Q: What is the target?

A: It is a CGNR zinc finger domain-containing protein from Actinomycetes, or possibly one domain of it.

Q: The target's sequence is: MTLESDPITSQRTLNSYVANWADLALRLVNELATGWARGRPHPPPTDAAAILRVIRPAQTLAHGVHIAPLTEDDALDLAATVTRLRAAIDACVDGEVQDAAEILNEVMAANHAVPNLHRHPGMPFIFAFHTGDHTGAQARAADMAASLALVIGSGREARLRRCEAARCDRVFYDTTRNASRRFCDLQCQNRAKASAHRARRASTLTDRAE

The starting design, a 68-residue minibinder, is: MENFKLLYKNVERDKDGNILDILYLYRNPDTGDYLVIFISFEDGIIQILEVKKTKNGLYLKMYEYELK

Predicted complex (target, then binder):
Amino acid sequence: MTLESDPITSQRTLNSYVANWADLALRLVNELATGWARGRPHPPPTDAAAILRVIRPAQTLAHGVHIAPLTEDDALDLAATVTRLRAAIDACVDGEVQDAAEILNEVMAANHAVPNLHRHPGMPFIFAFHTGDHTGAQARAADMAASLALVIGSGREARLRRCEAARCDRVFYDTTRNASRRFCDLQCQNRAKASAHRARRASTLTDRAE
Amino acid sequence: MENFKLLYKNVERDKDGNILDILYLYRNPDTGDYLVIFISFEDGIIQILEVKKTKNGLYLKMYEYELK
């Protein structure tokens, strides 16, 4: 799902607000706070320039939303925030929804999250949880944390998932009708099929020896 | 019982002047709480977002109802 490909229409409802910012949060968690991806080590970048290179391509902002540009100091602050967002998502996946909500509340408070409407002359108002006074890191942290909090607050927390494949900690939002998606992508689904096949063969050999 | 004051109202219209959606943003100056009411005639829904300030942070709750 490429929520950022149509940013004007994606900001017309509160559901669109949540979808856009939660998608960004999940993308950044996977890039900046996920140590195992698709069966391989995925060491997160630690220097500001490398972090900016990850963050900048992930963002397409709706016209009329005022967010300050990112600096290198903002990149470090935002990477630290993304680590906290990872902890909230993990808590939610592990059934500790109250702990997840508390982490998200902490992030929102630390970044001065506040509901607001943004508008350039001649454009529709855009809803956000930041003002023009926020730094680039604060604004993004506020909206990402608020969007994940609204996933929980709208009763959709079960759709926040961690990949079930071995050696993959990628996270995703399950949009399937039956909430039945288990893997972050097809590669991990295929890896899991291969692992299950090997385990069945090993179990069959053990059963025959008994 | 709650002292909510309207901060912003936004009405979006199509090219013929028909209302597409309305958003109300309220704030309670006594508590610092916010209330967002969003009515979408395009999607046939009302969304109510409560934003409550607590000493431990913000509490967010969203309700959604169908327009009939």
């Amino acid at each position: 799902m490429t929520l950022e490909s149509d940013p004007i229409t994606s900001q017309r409802t509160l559901n669109s607000y949540v979808a856009n910012w939660a998608d960004l949060a999940l993308r950044l968690v996977n890039e900046l706070a996920t140590g195992w991806a698709r069966g391989r080590p995925h060491p997160p970048p630690t220097d500001a320039a490398a972090i900016l290179r990850v963050i900048r391509p992930a963002q397409t902002l709706a016209h009329g939303v005022h967010i300050a540009p990112l600096t290198e100091d903002d990149a470090l602050d935002l990477a630290a925030t993304v680590t906290r967002l990872r902890a909230a998502i993990d808590a939610c996946v592990d059934g500790e929804v109250q702990d997840a909500a508390e982490i998200l509340n902490e992030v929102m408070a630390a970044n001065h999250a506040v509901p607001n409407l943004h508008r350039h002359p001649g454009m529709p108002f855009i809803f956000a949880f930041h003002t023009g006074d926020h730094t680039g890191a604060q604004a993004r942290a506020a909206d990402m944390a608020a969007s994940l909090a609204l996933v929980i607050g709208s009763g959709r927390e079960a759709r926040l998932r961690r990949c079930e494949a071995a050696r993959c900690d990628r996270v995703f939002y399950d949009t399937t009708r039956n909430a039945s998606r288990r893997f972050c992508d097809l590669q991990c689904q295929n890896r899991a099929k291969a692992s299950a096949h090997r385990a069945r063969r090993a179990s069959t050999l053990t059963d025959r020896a008994e | 019982m709650e002292n909510f004051k309207l901060l912003y109202k936004n009405v979006e219209r199509d090219k013929d002047g028909n209302i597409l959606d309305i958003l109300y943003l309220y704030r309670n100056p006594d508590t610092g709480d916010y209330l967002v009411i969003f009515i979408s005639f395009e999607d046939g829904i009302i969304q109510i977002l409560e934003v409550k300030k607590t000493k431990n942070g913000l509490y967010l709750k969203m309700y959604e109802y169908e327009l009939k």

Where do they meet?

A: The binder's five strands face a site made of target helices, loops and strands. It includes the stretch from R12 to N15, the segment from V114 to L117, F125, F127, and a hydrophobic patch of M108, F129, A146, A149 and L150. All the structures and effects on binding described here come from a prediction model, with none measured in a laboratory.

Q: What happens when the binder takes L20F, Y34F and I45L?

A: This mutant is less likely to bind, by the model, and the starting design stays. On strand 3, F34 rests against target V114 and P115 as the tyrosine did. Position 20 loses its faint contact with target R12, while position 45 still grazes target N15. Elsewhere, binder N10 and L23 lose target F125 and L117. Other contacts form, so no single cause stands out.

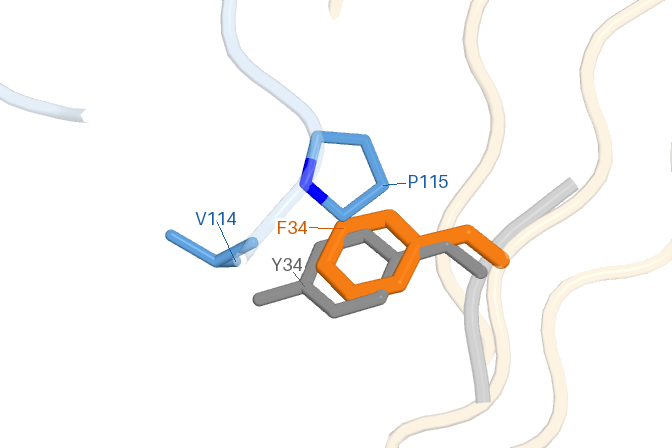
Y34F beside target V114 and P115, with the old side chain gray, the new one orange and target residues blue. These views use one predicted model apiece and draw its polar contacts as dashes; the text follows the consensus of the predictions, so the two can differ.

Q: And L25M, Y34L and L58F?

A: The model finds binding far less likely and cannot place the mutant reliably. In the starting design, binder L25 and Y34 both lie against target P115, and L58 meets target M108 and A113. The replacements are all hydrophobic, which suggests that shape matters here too.

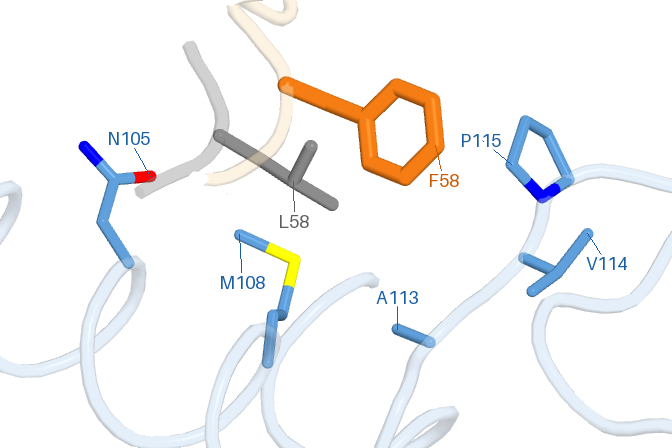
L58F with target N105, M108, A113, V114 and P115.

Q: How about F38W, D43T and Q47K?

A: Predicted binding becomes much less likely. W38 keeps the phenylalanine's contacts with target R12, T13 and L14 and adds F127, while T43 loses a light touch on target T13. On strand 4, Q47 was hydrogen bonded to target N15 and the backbone of L14. K47 keeps only the N15 bond and brings a positive charge near target R156, both plausible costs.

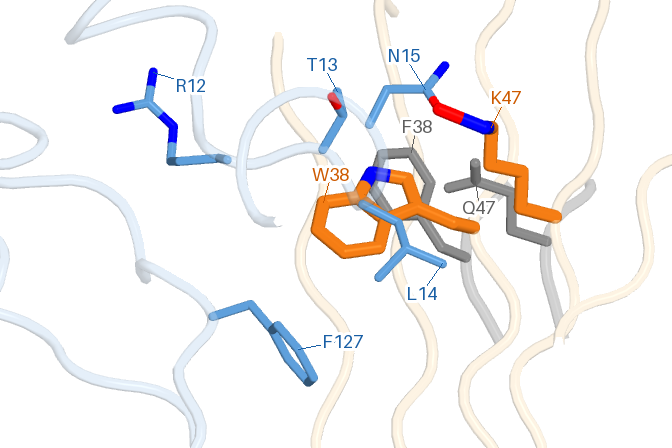
F38W and Q47K with target R12, T13, L14, N15 and F127.

Q: What do L25H, I45L and L60M do?

A: They leave the design far less likely to bind, by the model. H25 keeps target P115 and adds L117, L45 still brushes target N15, and M60 covers the same hydrophobic patch as the leucine on strand 5. Binder L49 loses target F129, and binder F38 trades target R12 for F127, but the contacts do not explain so large a drop.

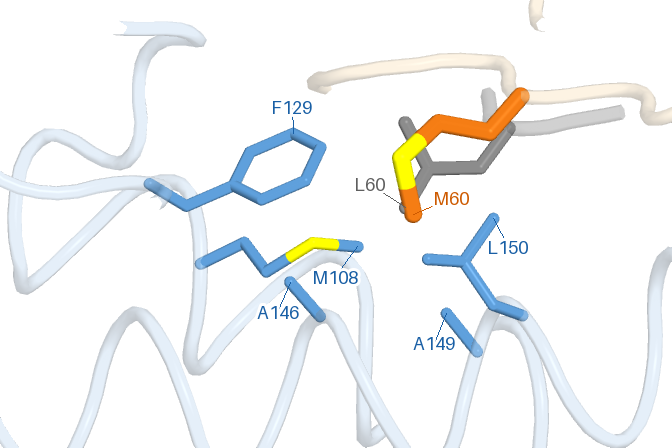
L60M among target M108, F129, A146, A149 and L150.

Q: Suppose the edits are L25E, F38R and L58F.

A: Binding is predicted to be far less likely, and no trustworthy complex emerges. Charges replace the leucine beside target P115 and the ring beside target T13 and L14, and burying them would probably be costly. L58F appears in both mutants so far that cannot be placed, though never alone.

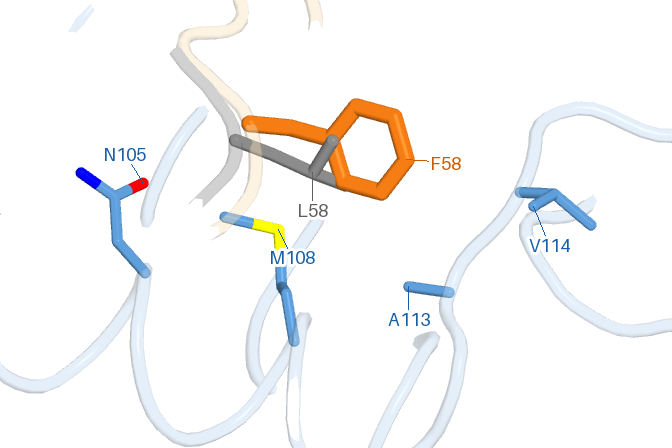
L58F with target N105, M108, A113 and V114.

Q: What about N10E, E12K and F38Q?

A: By the model, this mutant is less likely to bind. E10 keeps contact with target F125. Binder position 12 leaves target P124 and sets its new lysine near target R12, where like charges should repel. Q38 hydrogen bonds to the backbone of target R12 and L14, but may be a poor substitute for a hydrophobic ring. The starting design remains the best design so far.

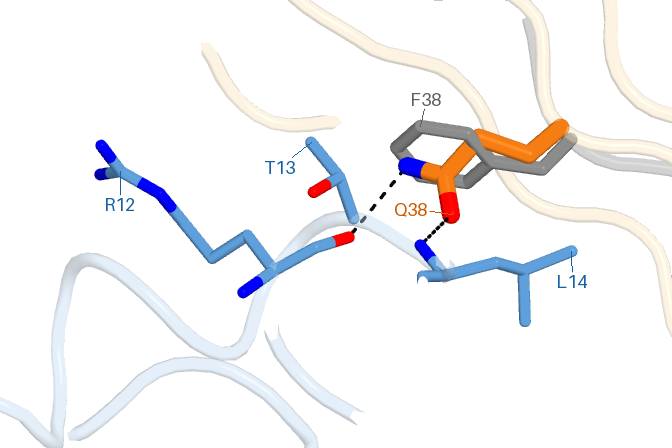
F38Q with target R12, T13 and L14.

Q: How do Y8Q, D21S and D43E fare?

A: The mutant is more likely to bind, by the model, and becomes the best design so far, carrying all three edits forward. On strand 1, Y8 simply leaned on target L117, whereas Q8 also hydrogen bonds to its backbone. E43 sits more firmly against target T13, which binder I45 now reaches too. S21 gives up a salt bridge to target R12, so that pairing seems dispensable. The new hydrogen bond may help, though its share cannot be separated.

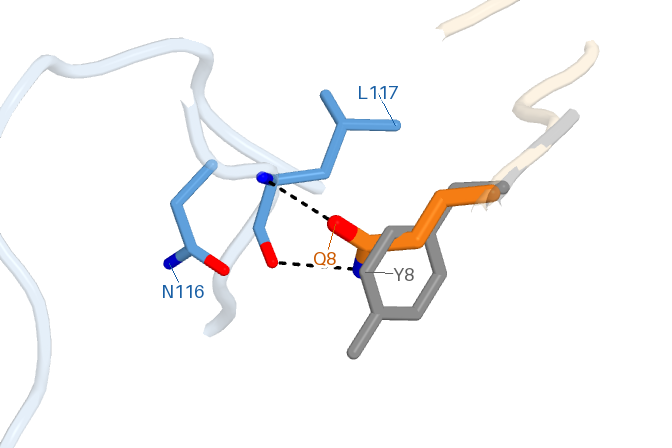
Y8Q beside target N116 and L117.

Q: From that design, what do Q8E, L25A and V36I give?

A: They lower the predicted likelihood of binding and are dropped. E8 gains a salt bridge with target R119 but loses the bond to the target L117 backbone, consistent with glutamate lacking an amide donor. The small A25 no longer reaches target P115 and N116. I36 keeps target F127 and adds P115, apparently without making up the difference.

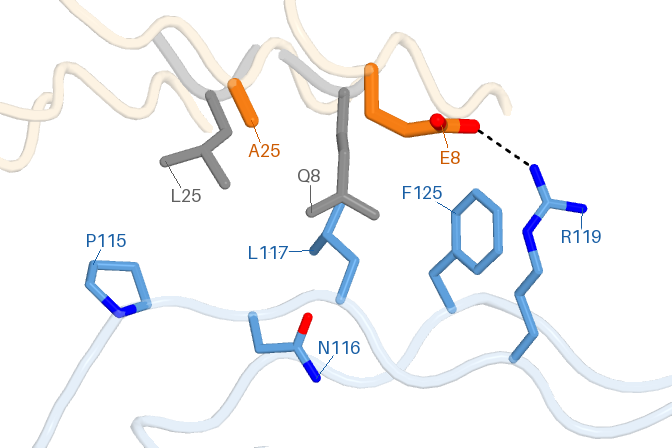
Q8E and L25A with target P115, N116, L117, R119 and F125.

Q: And with L23I, K52L and L60F?

A: Binding is more likely, by the model, so this is now the best design so far and all three edits stay. F60 meets the same target residues as the leucine, M108, F129, A146, A149 and L150, and its ring may fill that patch better. I23 keeps target L117 but loses F127, which binder F38 picks up. Position 52 makes no lasting contact before or after. Binder E12 also gains a salt bridge with target R12, so the credit is uncertain.

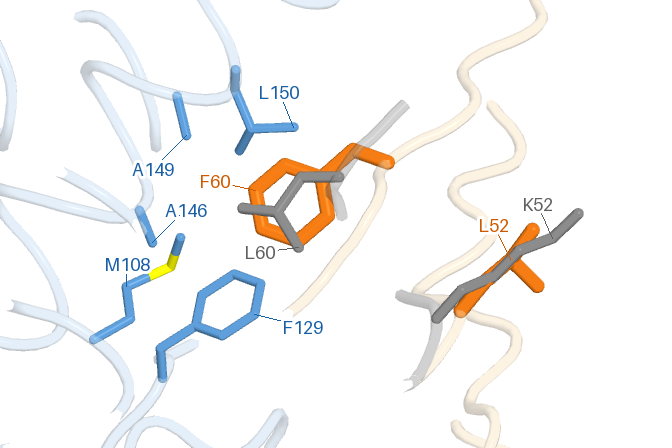
L60F and K52L, shown with target M108, F129, A146, A149 and L150.

Q: What comes of S21W, E42D and F60W?

A: The predicted chance of binding falls sharply. W21 adds a hydrogen bond to the target Q11 backbone, and D42 preserves the salt bridge to target R12, though binder E12 loses its own. W60 keeps target M108 and A149 but loses F129, A146 and L150, suggesting that the double ring is too bulky to settle into the patch.

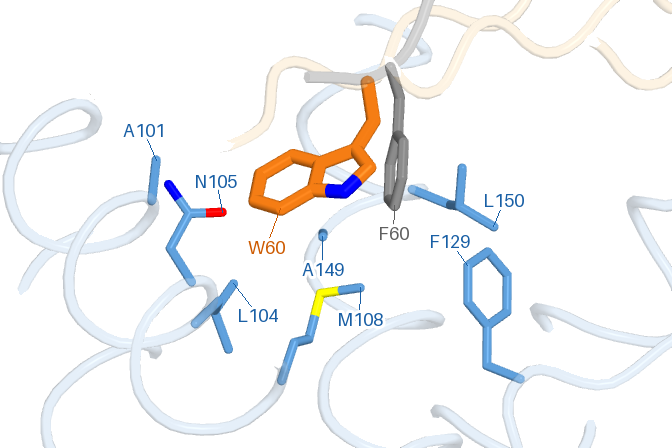
F60W with target A101, L104, N105, M108, F129, A149 and L150.

Q: Consider S40H, F60I and M62L.

A: That mutant is less likely to bind, by the model. H40 makes fuller contact with target T13 than the serine did, but strand 5 covers less: I60 loses target A149, and L62 loses target L150 and G153. Binder E42 also loses its salt bridge to target R12. Reduced coverage is one possible cause.

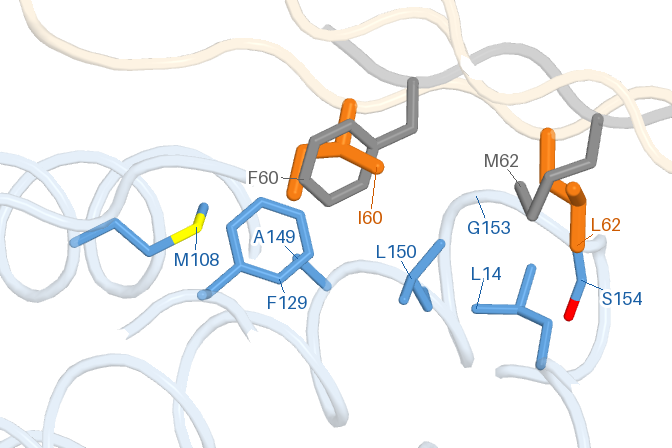
F60I and M62L with target L14, M108, F129, A149, L150, G153 and S154.

Q: What is the effect of N10H, L20N and L25Y?

A: The model rates binding as less likely. H10 stays against target F125, while N20 only skims target R12, which the leucine leaned on. Y25 keeps target P115 and N116, adds L117 and hydrogen bonds to the P115 backbone. However, binder Q8 loses its bond to the target L117 backbone, and binder F60 loses target A146. The larger tyrosine may be disturbing contacts around it.

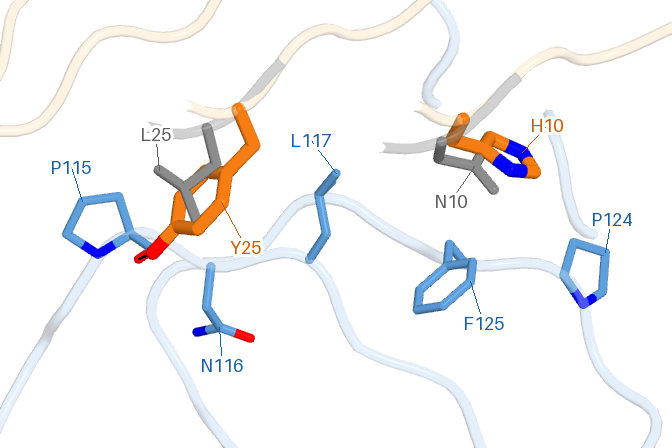
L25Y and N10H with target P115, N116, L117, P124 and F125.

Q: Take E12Q, V36M and F60H.

A: These make binding much less likely, by the model. Binder Q12 swaps the salt bridge with target R12 for a hydrogen bond to the target F125 backbone, and M36 retains target F127. H60 loses target A146 and puts a polar ring in the hydrophobic patch, where its nitrogens probably lack partners.

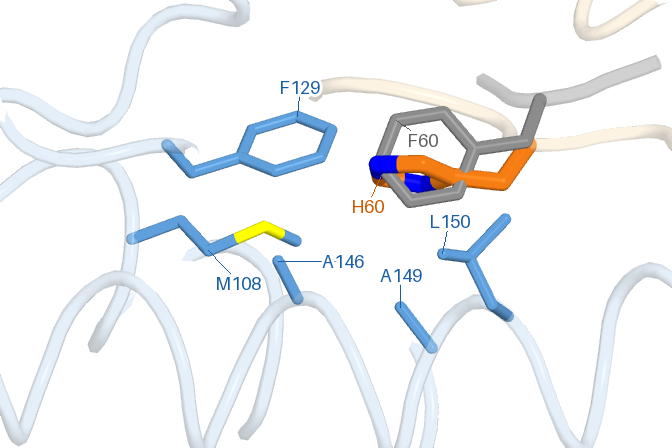
F60H among target M108, F129, A146, A149 and L150.

Q: How does the design respond to N3G, Y59L and M62P?

A: It is more likely to bind, by the model, and these edits are kept in a new best design so far. Positions 3 and 59 have no stable target contact in either form. P62 stays against target G153 and S154 but gives up the methionine's reach to L14 and L150. The contacts do not explain the gain, which might come from changes in the binder's own shape.

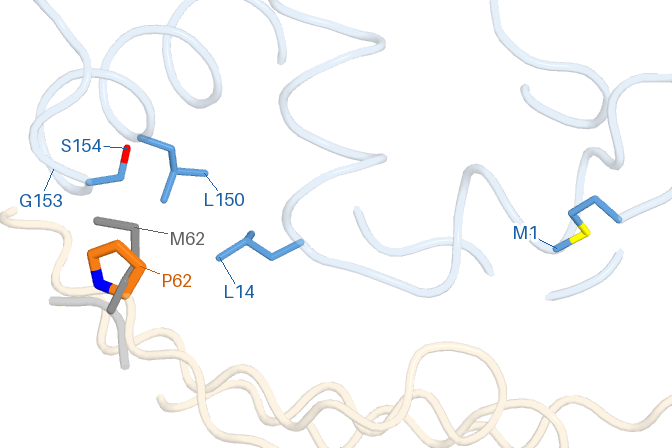
M62P with target M1, L14, L150, G153 and S154.

Q: What about S40T, G57P and F60Y?

A: The mutant is predicted to be far less likely to bind, and its placement is unreliable. Beforehand, binder S40 and G57 only brush target T13 and N105, while F60 occupies the hydrophobic patch. Tyrosine could bury a hydroxyl there, and proline could strain the loop at 57, but either explanation is a guess.

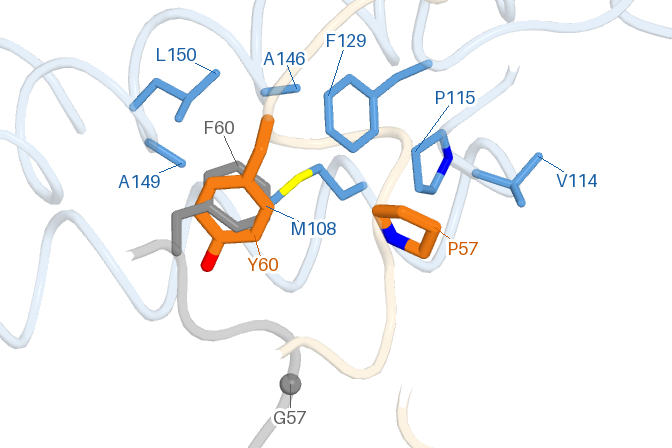
F60Y and G57P, laid onto the earlier design's pose, with target M108, V114, P115, F129, A146, A149 and L150.

Q: And N10W, E42Y and G57Y?

A: By the model, binding is far less likely, so these edits are discarded. The binder shifts on the target. W10 only grazes target L117, F125 and I126, where the asparagine sat against F125. Y42 trades the salt bridge with target R12 for contact with Q11, and Y57 still hardly meets target N105. Binder Q8 loses its bond to the target backbone and I23 loses target L117, perhaps because the added bulk dislodges the sheet.

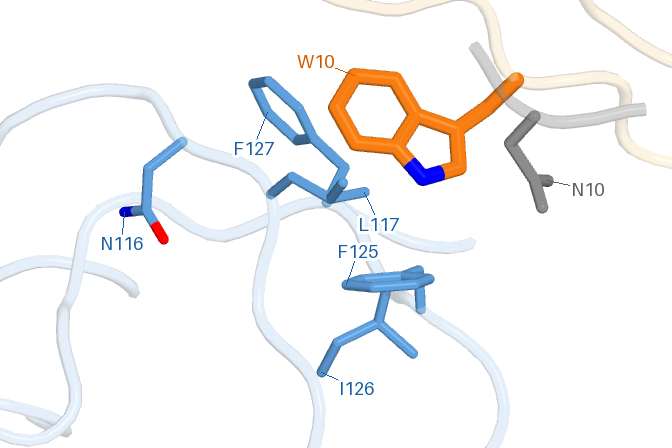
N10W with target N116, L117, F125, I126 and F127, the old binder laid onto the new pose.

Q: Which design is best overall?

A: The one carrying N3G, Y8Q, D21S, L23I, D43E, K52L, Y59L, L60F and M62P. By the model, it is far more likely to bind than the starting design, and its interface is predicted with confidence.

Its sequence is: MEGFKLLQKNVERDKDGNILSIIYLYRNPDTGDYLVIFISFEEGIIQILEVLKTKNGLLFKPYEYELK

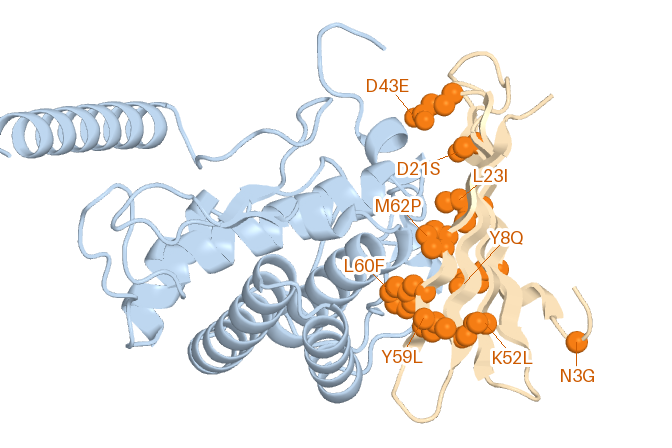
The final complex, with the target pale blue, the binder pale orange and side chains that differ from the start as orange spheres.

Q: What does this target want from a binder?

A: The predictions favor a well-fitted hydrophobic face with a few polar anchors, although the edits always come in groups, so individual preferences are inferred. Binder position 60 suits phenylalanine, against target M108, F129, A146, A149 and L150. Binder F38 covers target T13, L14 and F127, with V36 and L49 extending the nonpolar surface. Binder I23, L25 and Y34 line the target segment from V114 to L117, and the compact P62 rests by target G153 and S154.

For polar contacts, the predictions favor glutamines at binder 8 and 47, bonded to the target backbone at L117 and L14, and glutamate at 42, paired with target R12. They disfavor tryptophan or polar rings at 60, replacing L25 or F38, and positive charge near target R12 or R156. Extra contacts are not enough if they come at the expense of these anchors or the fit of the hydrophobic face.